# Nanobody variants against a DUF2283 domain-containing protein

Target, a DUF2283 domain-containing protein from Bacteroidota: MIEAVFISYKDGYFKFLFETGEEMVFEEVHPRALKQYDLKNDKSLIGKSFLVSFIEVIEDADEDFVIYRIESLKPL

Starting nanobody, numbered sequentially along the chain: QLQLVESGGGLVQAGGSMRLSCAASGSISRRRMGWHRQAPGKQRELVAAIRLDYISYDDSVKGRFTISRDNTKNTVYLQMNSLKVEDTAVYYCARTRPGSTDYAYWGQGTQVTVSS

Backbone model:
């Protein structure tokens, strides 16, 4: 898990700024994590830090067909 | 490797219409696709973008241009109406890199020339 700050939900993307200085957008968040943290609607979560785990989802043999999904969020 | 090929450009009179197509060699269904343009002596600028049902336009083209897609053909379209001379540019189709909003995959471009 890596420490990151929740930046925004926009255009169907969940944006995080990681402690490495990298920004990353996620197409999906696991339903259990969204039940705990309503990143789509709860504006108070903007700027909050989390420990983030995520996976790369490959939907067929074409590696260009890739999305990133958050698997869990833990508070810091 | 993803290939993007634009077509449909050409010469058109001001007030006219034109439809651009962008054929992709792979799936576009979950990806953010964009039309950019570059006029002579200017920086390339995003004109319109689409991902799923999320659509955005540059203010200079709102109400005149419409972006759309056909996922079964892996094709993105740009319908351009009420064309102006200042719309003259090379138009590029692009796709963002996974995990990023930065456009990393580009077509070769198609010229659109609007005459008065």
């Amino acid at each position: 898990m890596i420490e990151a700050v929740f930046i925004s939900y926009k255009d169907g993307y969940f944006k995080f700024l990681f402690e490495t200085g990298e920004e990353m957008v996620f197409e999906e968040v696991h339903p259990r994590a969204l039940k705990q943290y309503d990143l789509k609607n709860d504006k108070s979560l903007i700027g909050k830090s989390f420990l983030v785990s995520f996976i790369e989802v490959i939907e067929d043999a074409d590696e260009d067909f890739v999305i990133y999904r958050i698997e869990s969020l833990k508070p810091l | 490797q993803l290939q993007l090929v634009e077509s449909g450009g050409g010469l058109v009179q001001a007030g006219g219409s034109m439809r651009l197509s962008c054929a992709a060699s792979g799936s576009i269904s979950r990806r953010r696709m964009g039309w950019h343009r570059q006029a002579p002596g200017k920086q390339r600028e995003l004109v319109a973008a689409i991902r799923l049902d999320y659509i955005s336009y540059d203010d200079s083209v709102k109400g005149r241009f419409t972006i759309s897609r056909d996922n079964t053909k892996n094709t993105v379209y740009l319908q351009m109406n009420s064309l102006k001379v200042e719309d003259t540019a090379v138009y590029y189709c692009a796709r963002t890199r996974p995990g990023s909003t930065d456009y990393a995959y580009w077509g070769q471009g198609t010229q659109v020339t609007v005459s008065s």

All structures and outcomes here were computed, and none was checked by experiment.

## The three CDR loops

Y54R + T101W gave looser predicted binding than the starting nanobody, which remained the working design. In CDR2, Tyr54 had hydrogen-bonded to target Tyr9 and rested against the target's Asp11–Gly12 loop, while Thr101 in CDR3 lay against target Tyr13. The variant could not be placed reliably on the target. Losing the ring at 54 or crowding at 101 could each have been responsible.

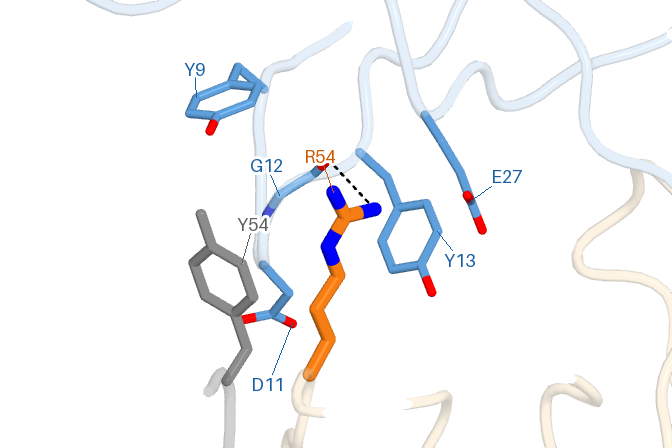
Y54R, with the old side chain in gray, the new one in orange and target Tyr9, Asp11, Gly12, Tyr13 and Glu27 in blue. Each close-up shows one of several predicted models, with close polar atoms joined by dashes; the discussion ignores those that don't recur across predictions.

The G99Q change reduced predicted affinity. Gly99 in CDR3 had formed a main-chain hydrogen bond with the backbone of Val25, on a target strand, and with glutamine no dependable binding mode emerged. Such a close approach between backbones may leave no room for a side chain, or may require a bend that glycine adopts most easily.

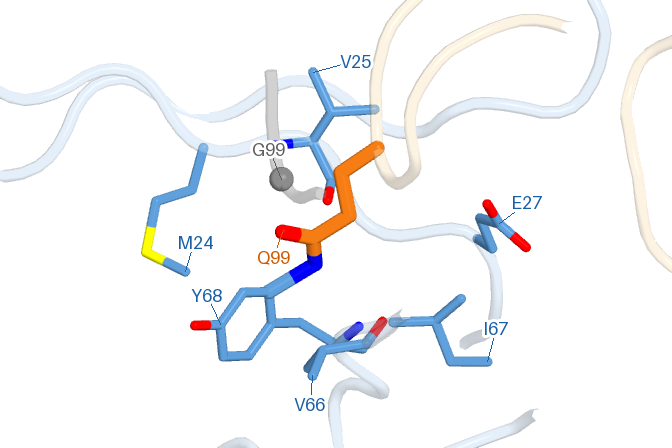
G99Q beside target Met24, Val25, Glu27 and Val66–Tyr68.

With S29Y + R51M, the binder was expected to hold the target less tightly. Ser29 in CDR1 had made no lasting contact. Arg51 in CDR2, however, had hydrogen-bonded to the backbone of target Asp11 and Gly12 and to target Tyr13, which it also leaned against. The variant's placement was uncertain. Methionine cannot donate arginine's hydrogen bonds, a plausible cause, although the new tyrosine may also have mattered.

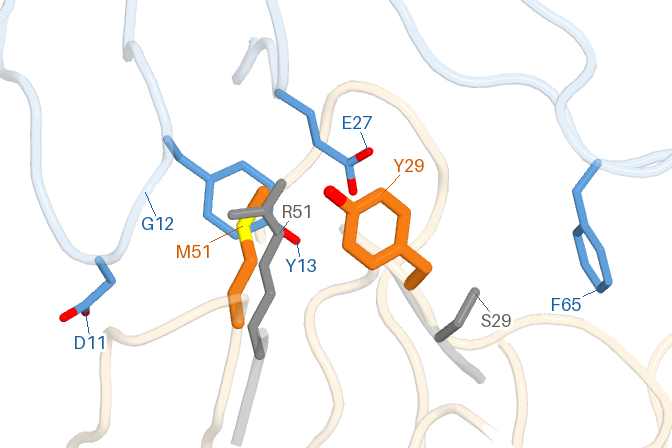
S29Y + R51M with target Asp11, Gly12, Tyr13, Glu27 and Phe65.

## CDR1, CDR3 and the target loop around Phe65

Once R31Y was made, predicted binding was far better, and the variant became the working design. Arg31 in CDR1 had formed a salt bridge with target Glu27, and had both touched target Val66 and hydrogen-bonded to its backbone. Tyr31 gave up the salt bridge, bonded to the backbone of target Phe65 and Val66, and nestled against Phe65 and Ile67. Elsewhere, binder Leu2 settled against target Asp64, binder Arg30 met target Ile67, and the backbone of binder Arg32 bonded to target Tyr13. A ring tipped with a hydroxyl seemed well matched to this mix of hydrophobic side chains and exposed backbone.

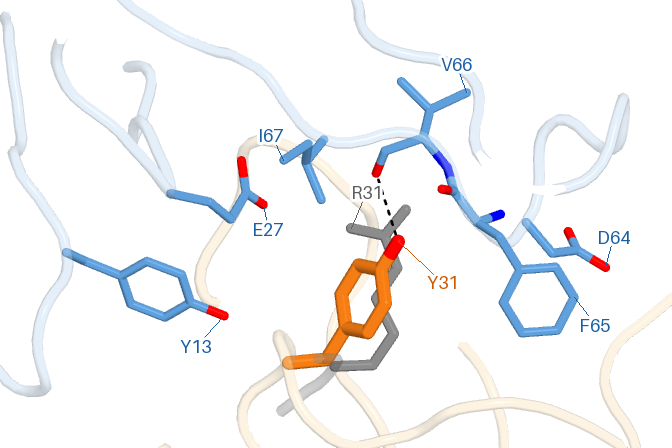
R31Y with target Tyr13, Glu27 and Asp64–Ile67.

When S27L was introduced into the working design, modelled binding held about steady, and the change was not kept. Ser27 in CDR1 had only grazed target Phe65, whereas leucine lay against both Phe65 and Glu59. Binder Tyr31, though, lost its hydrogen bond to the Phe65 backbone, so the gain and loss may have cancelled.

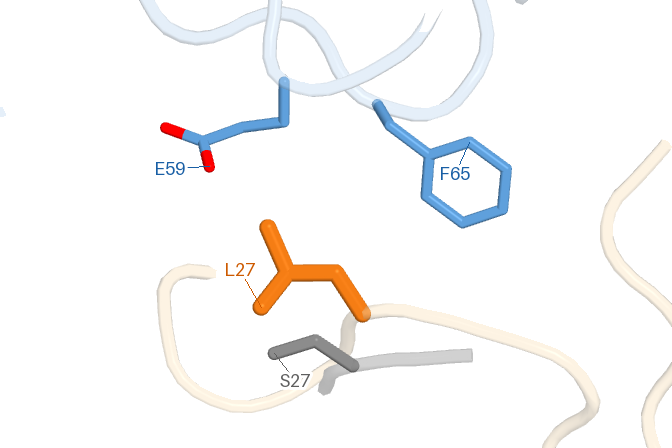
S27L beside target Glu59 and Phe65.

Variant R95F led to a large loss of predicted affinity. Arg95 in CDR3 had hydrogen-bonded to the backbone of target Asp64, and with phenylalanine no convincing complex was found. The ring has no hydrogen-bond donor, so the change probably removed an anchor on this target loop.

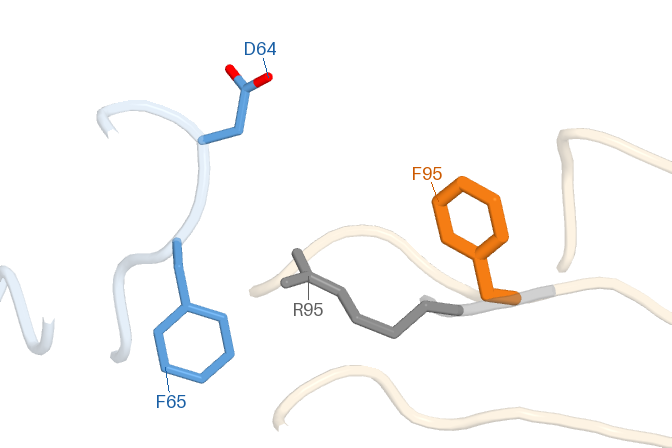
R95F beside target Asp64 and Phe65.

P98V + G99V produced far looser modelled binding than the working design. In CDR3, Pro98 had sat against target Val66, while the Gly99 backbone bonded to target Val25 and Glu27. The variant had no trustworthy orientation. Valine has neither proline's constraining ring nor glycine's freedom, so either change could have distorted the loop.

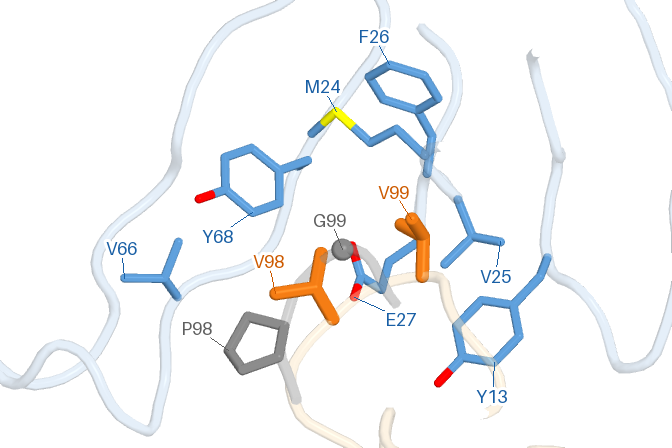
P98V + G99V laid onto the earlier design's pose, with target Tyr13, Met24–Glu27, Val66 and Tyr68.

The Y105K change sharply reduced predicted affinity. Tyr105 in CDR3 had rested on target Asp64 and hydrogen-bonded to it, but lysine found no stable partner despite its complementary charge. The binder shifted, and its framework residue Leu2 lost hold of target Asp64 and Phe65. New contacts, from binder Arg51 to target Glu27 and from binder Arg95 to target Phe65 and Asp62 (a salt bridge), apparently did not compensate.

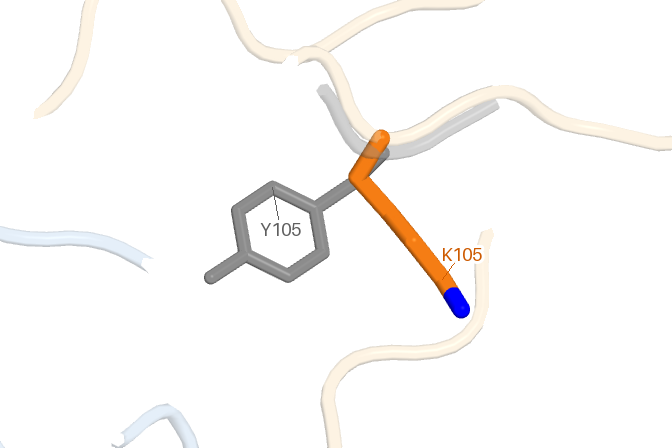
Y105K, with the old binder laid onto the new pose and no target residue near enough to be drawn.

With Y105F, the binder was predicted to bind much as before, and tyrosine was retained. Phenylalanine lost the hydrogen bond to target Asp64 but still lay against that residue. Taken with the lysine variant, this suggested that the ring mattered more than the hydroxyl at position 105.

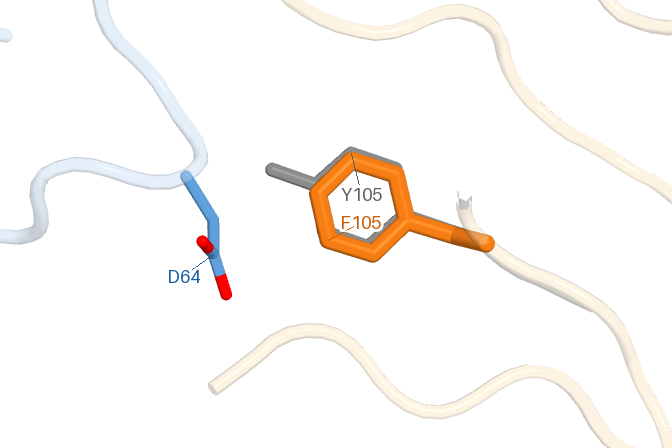
Y105F beside target Asp64.

## The CDRs along the target's strands and acidic loops

Once Y54G was made, predicted binding was far poorer. Glycine kept neither the hydrogen bond to target Tyr9 nor the contact with target Asp11 and Gly12. Binder Arg51 gained contact with Gly12, as did binder Tyr31 with target Val66, but these seemed a poor substitute for the tyrosine side chain.

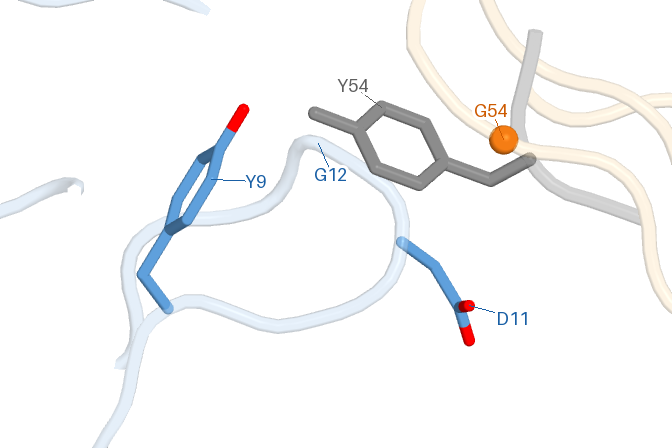
Y54G beside target Tyr9, Asp11 and Gly12.

When G26W + R30N was introduced into CDR1, modelled binding declined steeply. Gly26 had merely brushed target Phe65, while tryptophan pressed against both Phe65 and Asp60. Arg30 had formed salt bridges with target Glu28 and Glu59 and leaned on Ile67, all of which asparagine scarcely reached. Binder Leu2 also lost its grip on target Asp64. The cost could have come from the shorter side chain at 30, the bulk at 26, or both.

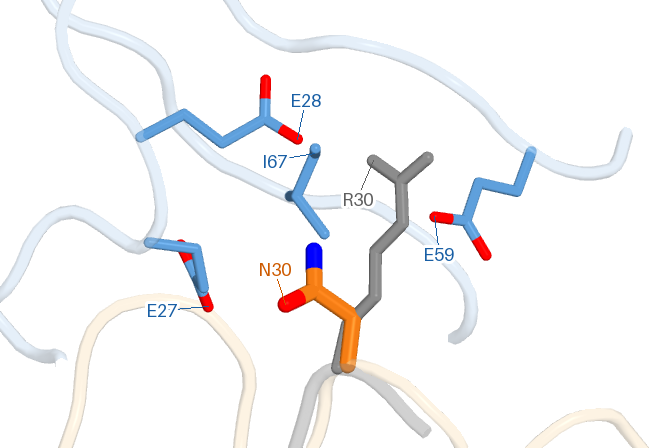
R30N with target Glu27, Glu28, Glu59 and Ile67.

Variant Y31K + D53E brought a large drop in predicted affinity. Lys31 still touched target Phe65 but lacked tyrosine's hydrogen bonds to the target backbone, and CDR2 position 53 made no persistent contact before or after. Binder Arg51 gained contact with target Glu27 but lost its bond to the Asp11 backbone. Binder Leu2 no longer rested on target Asp64, and the backbone of binder Arg32 let go of target Tyr13. The contacts pointed to position 31, although its effect was not isolated.

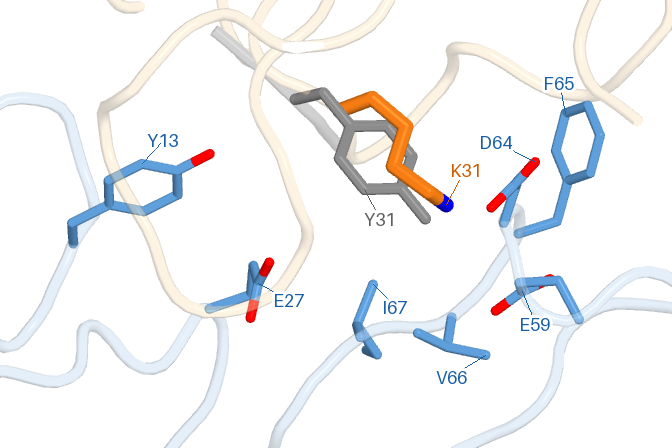
Y31K with target Tyr13, Glu27, Glu59 and Asp64–Ile67.

R95H gave far looser predicted binding than the working design, and no well-defined complex. Histidine can donate a hydrogen bond, but it is shorter than arginine and mostly uncharged. Together with R95F, this suggested that holding the backbone of target Asp64 called for arginine's reach, its charge, or both.

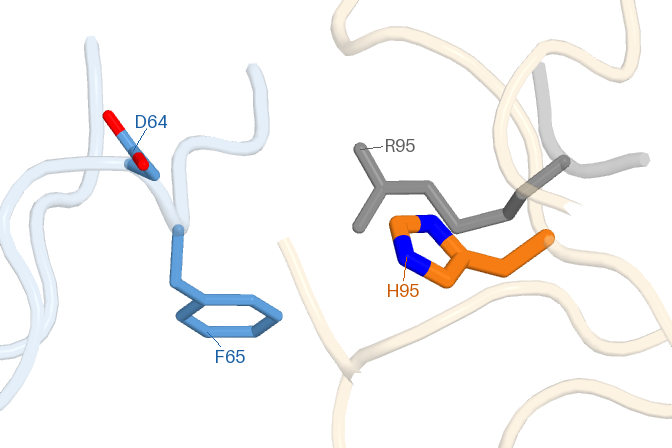
R95H beside target Asp64 and Phe65.

The Y54W change lowered computed affinity. Tryptophan covered target Tyr9, Asp11 and Gly12 but did not reproduce the hydrogen bond to Tyr9. The penalty was smaller than with glycine, consistent with contributions from both the ring and the hydroxyl of binder Tyr54.

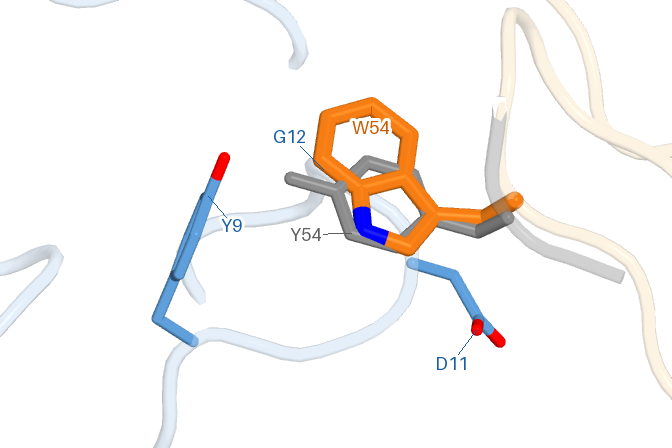
Y54W beside target Tyr9, Asp11 and Gly12.

With Y31E + P98T, the binder was expected to bind far less tightly. Binder Tyr31 and Pro98 had both engaged the target's Phe65–Ile67 stretch, and without them the variant could not be positioned with confidence. Glutamate may have been repelled by the acidic target surface, and threonine may have loosened CDR3, but these effects could not be separated.

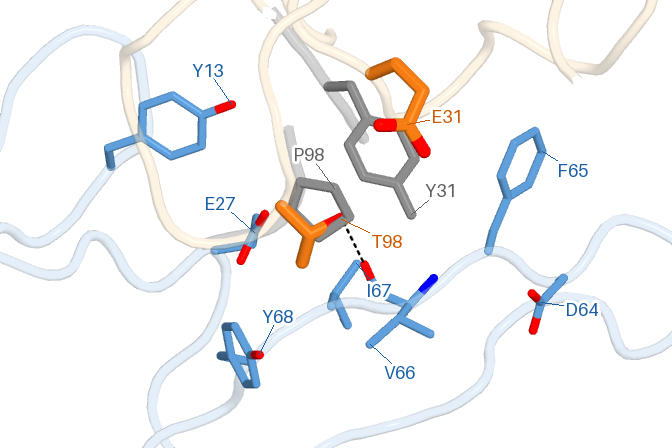
Y31E + P98T with target Tyr13, Glu27 and Asp64–Tyr68.

Once G99E was made, predicted binding was much poorer, with no credible placement of the binder. Glycine's backbone had bonded to target Val25 and Glu27. As with glutamine, a side chain probably obstructed that approach, and a negative charge near Glu27 may have added to the cost.

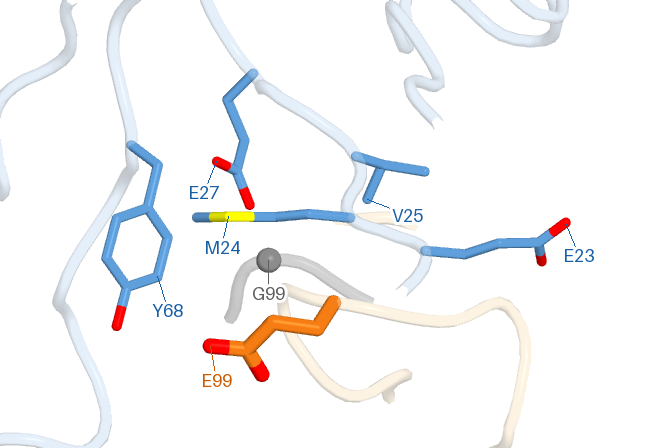
G99E laid onto the earlier design's pose, with target Glu23–Val25, Glu27 and Tyr68.

## CDR1 facing target Phe65 and Ile67

When R30H + D53E was introduced, modelled binding improved, and both changes joined R31Y in the working design. His30 stayed against target Ile67 but gave up arginine's salt bridges to target Glu28 and Glu59. Binder Glu53, like the aspartate before it, had no regular target partner, and binder Tyr31 lost contact with Ile67. The contacts did not explain the gain, and neither change could be credited alone.

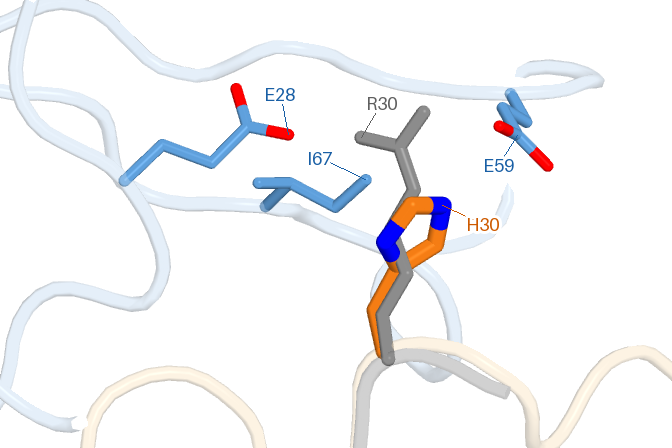
R30H with target Glu28, Glu59 and Ile67.

Variant S27V showed a loss of predicted affinity against the new working design. Valine, like serine, only skimmed target Phe65, so the contacts offered no explanation. Its branching close to the backbone may have suited CDR1 less well than serine or leucine did.

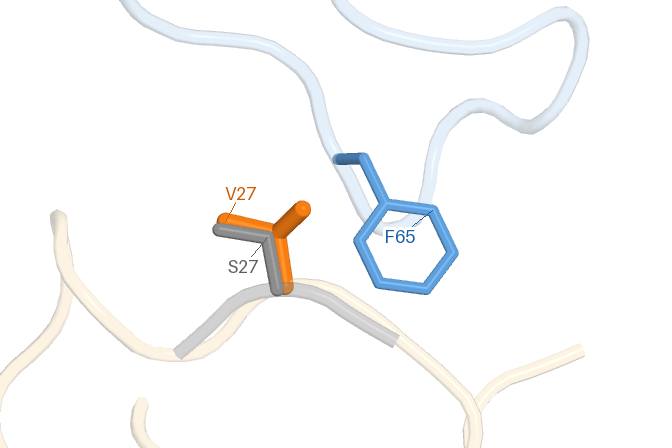
S27V beside target Phe65.

Y31R, which restored the starting residue, produced far looser predicted binding than the working design. Tyr31 had lain against target Phe65 and bonded to the backbone of Phe65 and Val66, whereas arginine left the binding mode unresolved. This supported the inference that the site favored tyrosine's ring and hydroxyl over a flexible, positively charged side chain.

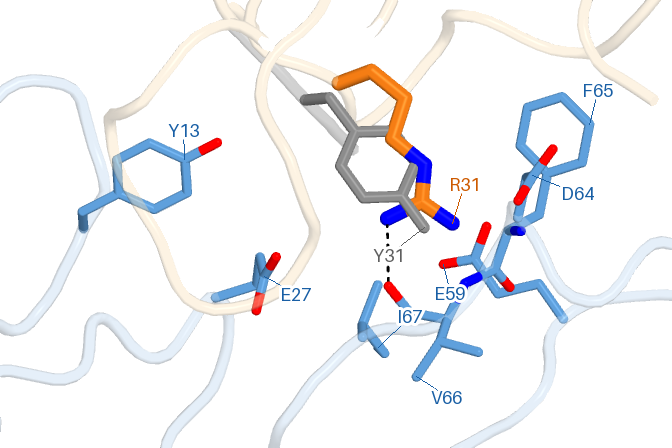
Y31R with target Tyr13, Glu27, Glu59 and Asp64–Ile67.

## The whole interface

The best design overall carried R30H + R31Y + D53E. It was predicted to bind far better than the starting nanobody, with moderate confidence in the modelled interface.

Final nanobody: QLQLVESGGGLVQAGGSMRLSCAASGSISHYRMGWHRQAPGKQRELVAAIRLEYISYDDSVKGRFTISRDNTKNTVYLQMNSLKVEDTAVYYCARTRPGSTDYAYWGQGTQVTVSS

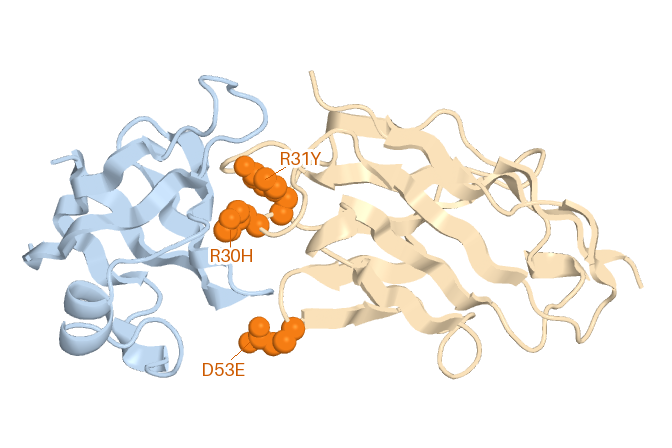
The final complex, with the target in pale blue, the binder in pale orange and the side chains that differ from the start as orange spheres.

The predictions favored aromatic side chains against the target's loops. Tyrosine at binder position 31, meeting target Phe65 and the nearby backbone, gave the clearest gain. Position 54 did best with tyrosine, which bonded to target Tyr9, while position 105 accepted either tyrosine or phenylalanine against target Asp64. His30 against target Ile67 was favored in combination with binder Glu53.

The predictions also favored a grip on the target's backbone, through arginine at binder position 95 and glycine at 99. Binder Arg51 and Pro98 looked worth keeping, though each was replaced only alongside another change.

The changes to avoid were a side chain at 99, a ring in place of Arg95, loss of the ring at 54 or 105, and a charged residue at 31. Extra hydrophobic bulk at 27 brought no predicted benefit. Although the target is acidic, salt bridges were a poor guide, since both predicted improvements came with the loss of such pairs.